# Tuning a minibinder against a DUF6970 domain

The target is a DUF6970 domain-containing protein from Bacteroidota, possibly just one domain of it. The binding site is mostly loops, with some strand and helix residues alongside.

Target sequence: MLESDTTARPQWLKQRIATVLAERKRNPITRILRYTYGGQTVYYISAPCCDQYSNVFDTKGKLICQPDGGITGKGDGKCPDFDKNKTNEKLVWQDPR

Starting binder, a 94-residue helical miniprotein: NHDSIFKKISDVGLDKKTYRPIRRYVKLFVRSGDLYYLSLVVKLVRENAPNKKAAIIILREIAKLLEKYLKNNPDDDDMQRFLRYIKRIIKMLQ

A model of the two together, with the target as the first chain:
């Protein structure tokens, strides 16, 4: 069971959520999770689908890597240790529609 | 009908720590229609299938679920996209 994140959301993330809500609801729905990774807080945003890459951002909204998705499931290959080394998972937001 | 899917998946020789979550996620997908659960199945298959043949068998069962749904819901673009994704993975494994 995912624990909810009570931390205040960065403004770039609020804007991203607004952009998602301006578009049609997707299946799978968009999910945003917060983790500790590499000693820093990161935000994971799920891809709109399966063949696209998920994204991991730092707290300032800079893209760190795309850890999964695509035909191989390995994303951009820049953080192959993400699943093993991510900790402190919190659910920040999922599309409620 | 869903029992035949679980029997086929069980027969490929997955260990329990892999089989049980796959079974759960398939059931959650059937109940909710949420493709997130099938994405988790695909991830488990990639990481834990003992060989290509086992992976293909499981993915074909997933494709059958999606095809059955799409027969009655042909305009569901998200399900169509996920089915195409599954078929591409199967083709690459062959």
């Amino acid at each position: 069971m995912l624990e909810s994140d009570t931390t205040a959301r960065p403004q770039w993330l609020k804007q991203r959520i607004a952009t998602v809500l301006a578009e049609r609801k997707r299946n799978p729905i968009t999910r945003i999770l917060r983790y500790t990774y590499g000693g820093q807080t990161v935000y994971y945003i799920s891809a709109p689908c399966c063949d696209q890459y998920s994204n991991v951002f730092d707290t300032k909204g800079k893209l760190i890597c795309q850890p999964d998705g695509g035909i191989t499931g390995k994303g951009d290959g820049k953080c192959p240790d993400f699943d093993k080394n991510k900790t402190n998972e919190k659910l920040v937001w999922q599309d409620p529609r | 009908n869903h029992d035949s899917i679980f029997k086929k998946i069980s027969d490929v020789g997955l260990d329990k720590k892999t089989y049980r979550p796959i079974r759960r996620y398939v059931k959650l997908f059937v109940r909710s229609g949420d493709l997130y659960y099938l994405s988790l199945v695909v991830k488990l298959v990639r990481e834990n299938a003992p060989n290509k043949k086992a992976a293909i068998i499981i993915l074909r069962e997933i494709a059958k679920l999606l095809e059955k749904y799409l027969k009655n819901n042909p305009d569901d673009d998200d399900m169509q996209r996920f089915l195409r994704y599954i078929k591409r993975i199967i083709k690459m494994l062959q």

The structures and binding outcomes here all come from a prediction model, not from measurements. Each round mutates the binder and compares it with the current lead, initially the starting design.

## Helices 3 and 5

Round 1 is R46->L/D78->N/F82->L/I89->M. On helix 3, R46 hydrogen-bonds to the target's G70, I71 and T72 backbone. On helix 5, D78 pairs with target R24 and bonds to N27, F82 rests against C50, and I89 grazes I71. The variant is predicted to bind far more weakly, with no reliable placement. Leucine cannot replace arginine's hydrogen bonds, which may contribute.

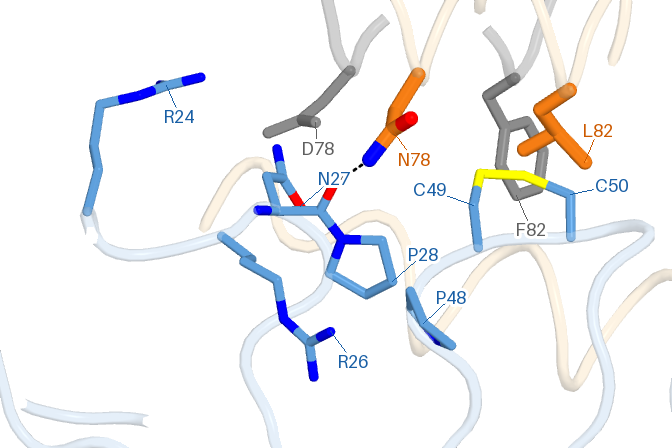
D78->N and F82->L near target R24, N27 and C50, with old side chains gray, new ones orange and target residues blue. In every panel, a dashed line is a polar contact in that particular model; some don't hold up in repeat predictions, and the text doesn't count them.

Round 2, R46->Q/F82->I, again changes the residues facing the target's G70–G73 loop and C50. Predicted affinity decreases. Q46 retains only the I71 backbone bond, while I82 touches C49 and C50. Reduced loop contact is a possible cause, but the mutations cannot be separated.

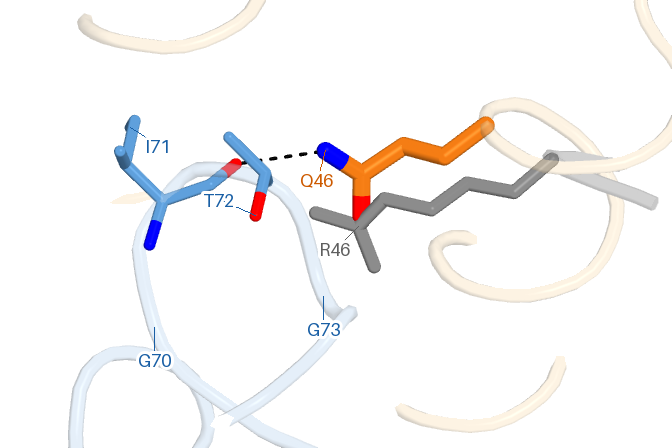
R46->Q beside target G70, I71, T72 and G73.

Round 3 tries Y36->W/K43->Y/R81->F/R88->Y. Y36 lies against target R31, K43 pairs with D83, R81 bonds to D51 and Q52, and R88 leans on I71. The set is predicted to diminish binding sharply. W36 and Y88 keep their partners, but Y43 hardly reaches D83 and F81 only nestles against C49–D51. Losing salt bridges to the target's aspartates probably hurts.

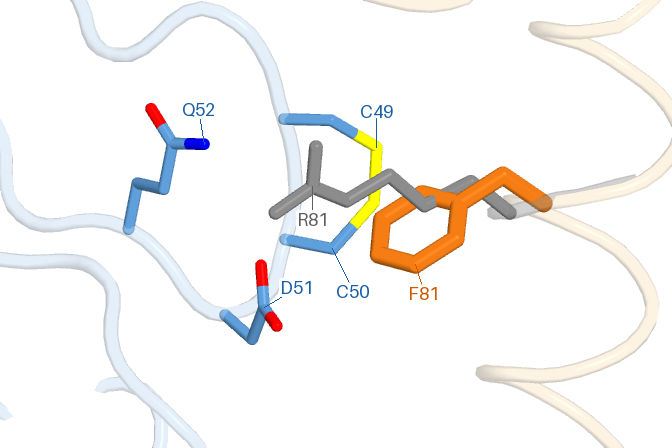
R81->F with target C49, C50, D51 and Q52.

In round 4, L35->Y/M79->I/R81->W/R88->Y, the outgoing L35 sits against target N27 and P28, M79 brushes N27, and the arginines meet D51 and I71. By the model, binding is much less likely, and the complex is unresolved. Tryptophan cannot replace R81's salt bridge, and tyrosine may crowd position 35.

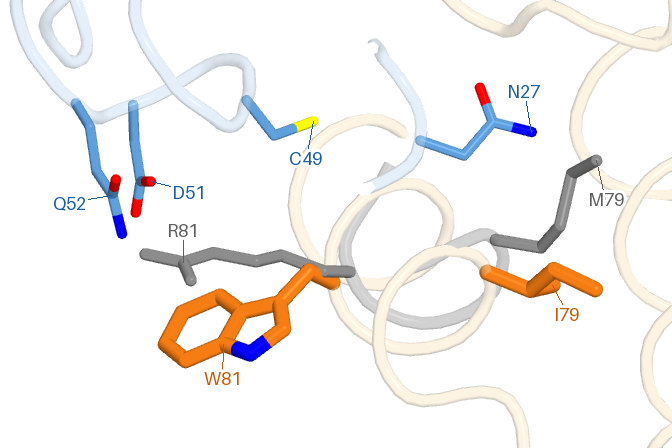
R81->W and M79->I near target N27, C49, D51 and Q52.

## Around the target's R24–R31 stretch

Round 5 is Y36->W/D78->H. Y36 touches target R31, while D78 engages R24 and the N27 backbone. This design is predicted to bind more tightly and becomes the current lead. W36 spreads across target R31, Y44 and S46, and the binder's D34 gains a backbone bond to I29. H78 simply rests against N27. The larger ring plausibly fills more surface, although W36 also appears in round 3 and neither mutation is tested alone.

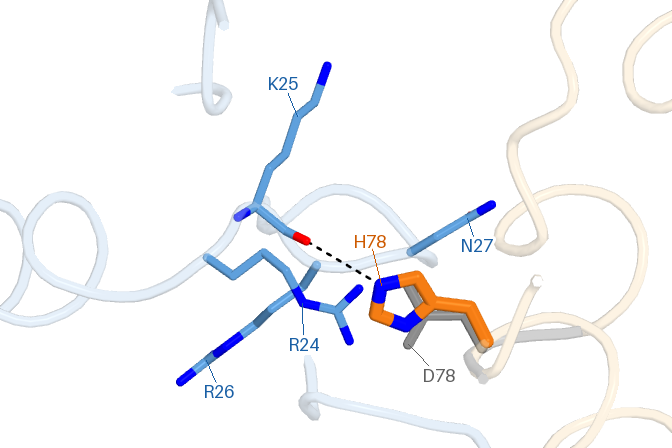
D78->H beside target R24, K25, R26 and N27.

Round 6 brings G33->L/D34->K/L35->V/F82->Y. G33 and L35 bond to target N27 through backbone atoms, loop residue D34 holds I29 and R31, and F82 meets C50. Predicted affinity falls steeply. The binder's L33, V35 and Y82 preserve their contacts, but K34 loses both partners. Placing a positive charge near target R31 is the likeliest problem.

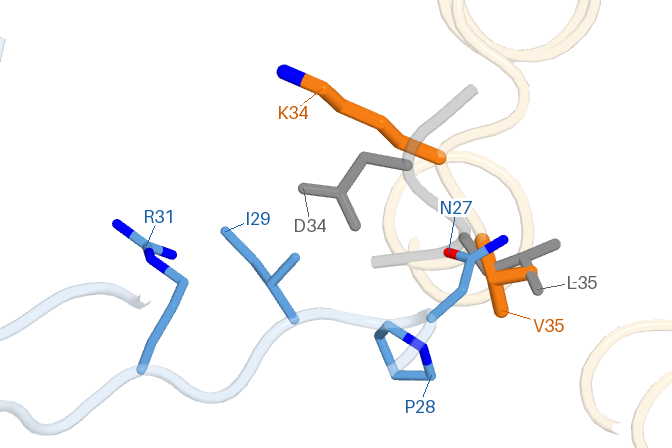
L35->V and D34->K with target N27, P28, I29 and R31.

Round 7, D34->F/R46->S/H78->S/F82->M, replaces residues touching target R31, the I71–T72 backbone, N27 and C50, respectively. The model expects far weaker binding and cannot dock the variant confidently. Phenylalanine cannot form D34's salt bridge, and the serines may be too short to reach.

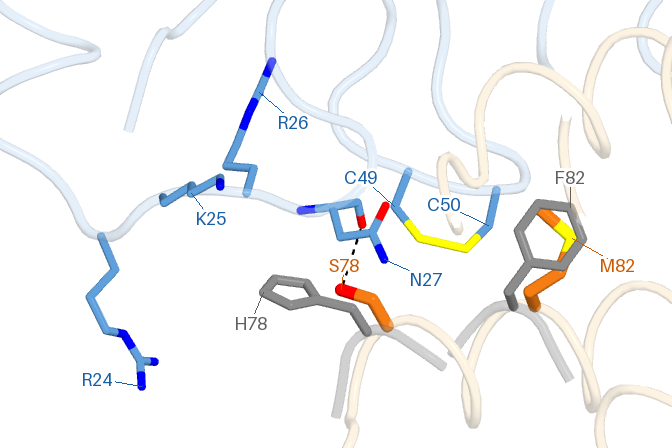
H78->S and F82->M near target R26, N27, C49 and C50.

## The binder's loop and the target's C50–I71 surface

Round 8 combines G33->K/L35->E/D77->N/Y85->F. G33 and L35 contact target N27, D77 on helix 5 pairs with R24, and Y85 hydrogen-bonds to the C50 and G70 backbone. The combination is predicted to diminish binding greatly, leaving no trustworthy structure. Charging L35's nonpolar contact or neutralizing D77 could be responsible.

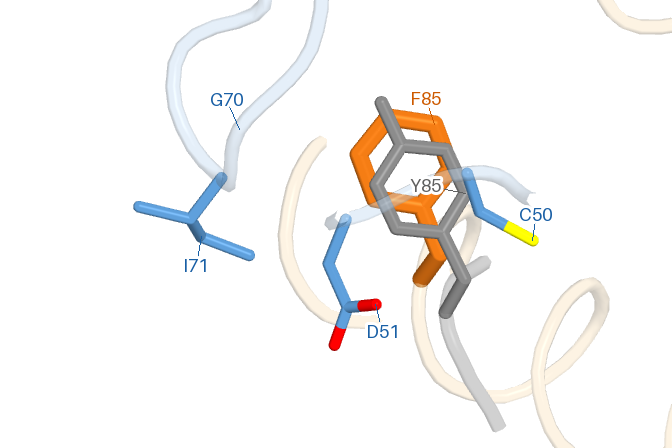
Y85->F with target C50, D51, G70 and I71.

Round 9 is D34->L/W36->Q/Y85->Q/M92->W. D34 and W36 flank target R31, Y85 covers C50 and D51, and M92 touches I71. Binding becomes much less likely in the model, which finds no dependable arrangement. Removing the aromatic rings along with the aspartate probably strips away too much interface.

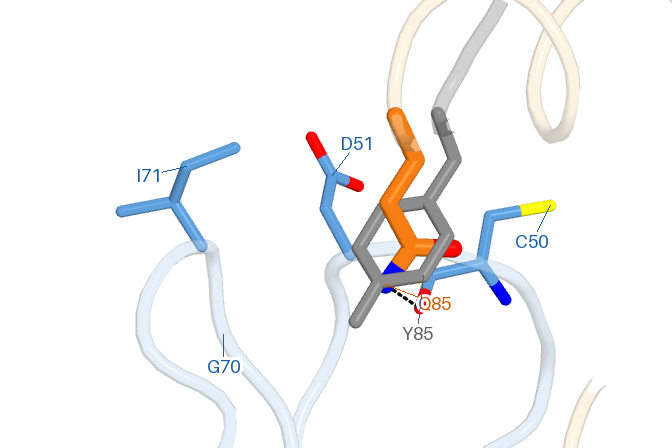
Y85->Q beside target C50, D51, G70 and I71.

Round 10 makes R46->H/E47->Q/E67->R/Y85->F. R46 bonds to the target's I71–T72 backbone, and E47 sits near the similarly charged D83. E67, on helix 4, has no lasting contact, while Y85 bonds to C50 and G70. These mutations are predicted to boost binding, and all carry forward into the current lead.

Q47 now hydrogen-bonds to target D83, plausibly turning repulsion into attraction, and K43 gains a salt bridge to D68. H46 keeps the I71 bond and touches T72 and G73, F85 lies across C50, D51 and I71, and R67 stays clear. No mutation earns sole credit, but Y85's hydroxyl looks dispensable, so round 8's loss probably arises elsewhere.

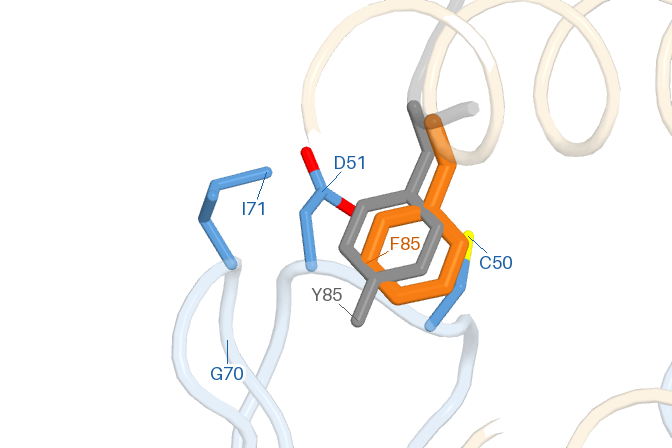
Y85->F among target C50, D51, G70 and I71.

## Charged contacts across the interface

Round 11 tests K43->Y/D77->W. K43 bridges target D68 and D83, and D77 pairs with R24. The variant is predicted to bind more weakly. Y43 still touches both aspartates and hydrogen-bonds to D83, but W77 has no stable partner, and R81 loses D51 and Q52. Aromatic bulk seems a poor substitute for these charge pairs.

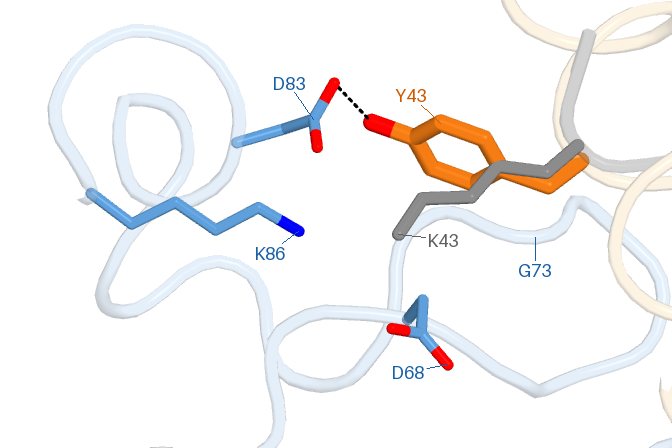
K43->Y near target D68, G73, D83 and K86.

In round 12, G33->N/D77->L/F85->M/R88->Y, G33 bonds to target N27, D77 pairs with R24, F85 spans C50 to I71, and R88 meets D51 and I71. Predicted affinity drops. N33 keeps the backbone bond, but the R24 pairing and R88's salt bridge disappear, and both M85 and M92 fall away from I71. Lost charge pairing and thinner nonpolar coverage may both matter.

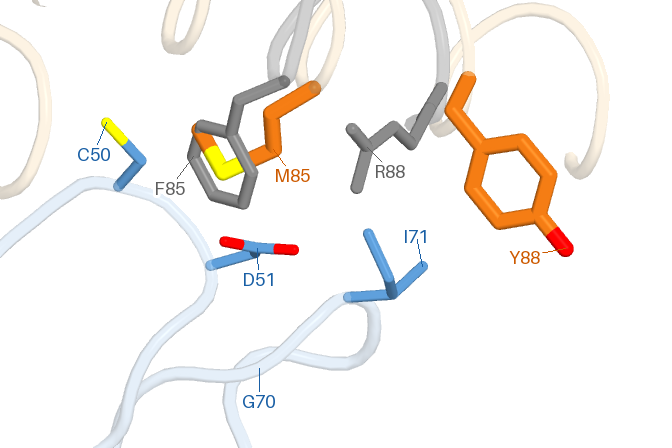
F85->M and R88->Y with target C50, D51, G70 and I71.

Round 13 is D34->E/Q47->G. D34 holds target I29 and R31, and Q47 bonds to D83. By the model, this design is less likely to bind. E34 keeps I29 but misses R31, suggesting that length matters as well as charge. G47 loses D83, and glycine may also loosen helix 3.

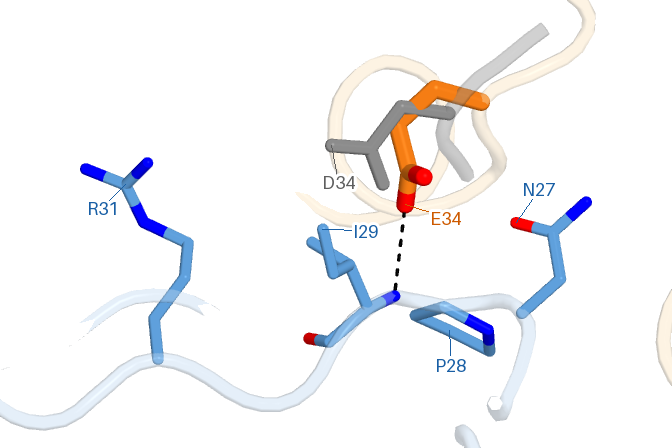
D34->E beside target N27, P28, I29 and R31.

Round 14, D34->S/F85->R, changes the partner of target I29 and R31 and the ring over C50, D51 and I71. Predicted affinity decreases sharply. R85 adds backbone hydrogen bonds to C50, G70 and I71, but S34 only skims N27 and P28, and W36 slips off target Y44 and S46. The new bonds apparently cannot offset that disruption.

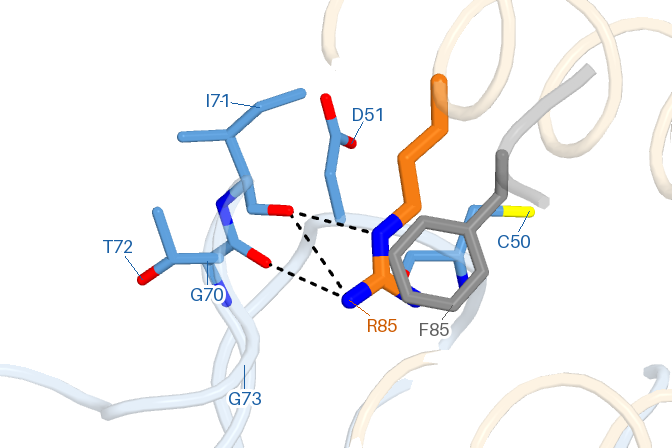
F85->R with target C50, D51, G70 and I71.

## Binder positions 34–37

Round 15 introduces D34->E/L35->K/Y37->M/D77->E. D34 pairs with target R31, L35 covers N27 and P28, Y37 just reaches R31, and D77 pairs with R24. Much weaker binding is predicted, and the binder's position is uncertain. Both acids keep their charge, so their added length or the lysine on a nonpolar contact may be responsible.

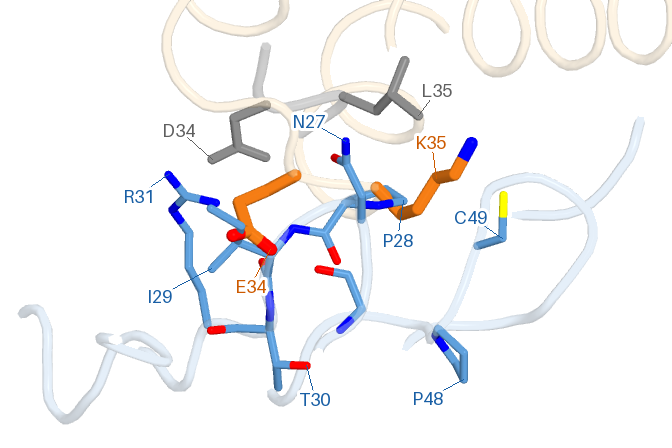
L35->K and D34->E, overlaid on the earlier design's pose, near target N27, P28, I29 and R31.

Round 16 is D34->Q/W36->E. D34 engages target I29 and R31, while W36 covers R31, Y44 and S46. The pair is predicted to diminish binding severely, and no convincing complex emerges. A neighboring glutamate seemingly cannot make up for losing both the aspartate and the broad ring.

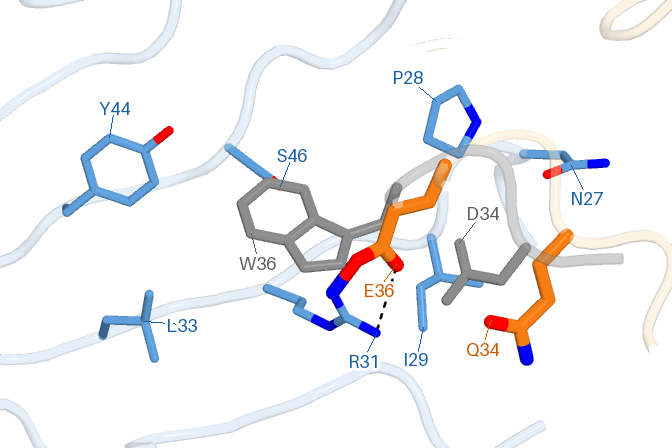
W36->E and D34->Q near target I29, R31, Y44 and S46.

## What this target wants

The best design comes from round 10 and carries Y36->W/R46->H/E47->Q/E67->R/D78->H/Y85->F. It is predicted to bind far more tightly than the start, with a confidently modelled interface.

Its sequence: NHDSIFKKISDVGLDKKTYRPIRRYVKLFVRSGDLWYLSLVVKLVHQNAPNKKAAIIILREIAKLLRKYLKNNPDDDHMQRFLRFIKRIIKMLQ

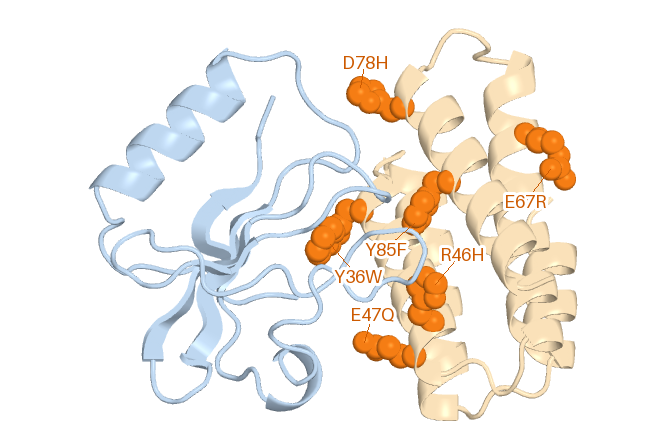
The whole complex, with the target pale blue, the binder pale orange and side chains that differ from the start as orange spheres.

Since mutations always come in groups, single-position preferences are inferences. The predictions favor a short acid at binder position 34 for target R31, nonpolar L35 against N27 and P28, and a broad aromatic at 36. Further along helix 3, they favor positive K43 for target D68 and D83, a hydrogen-bonding residue at 46 for the I71 backbone, and neutral, polar Q47 facing D83.

On helix 5, they favor acidic D77 for target R24, H78 against N27, and arginines at 81 and 88 for D51, with nonpolar F82, F85 and M92 covering C50 and I71. They disfavor replacing D34, charging position 35, placing an acid opposite target D83, and trading the lead's salt bridges for aromatic bulk.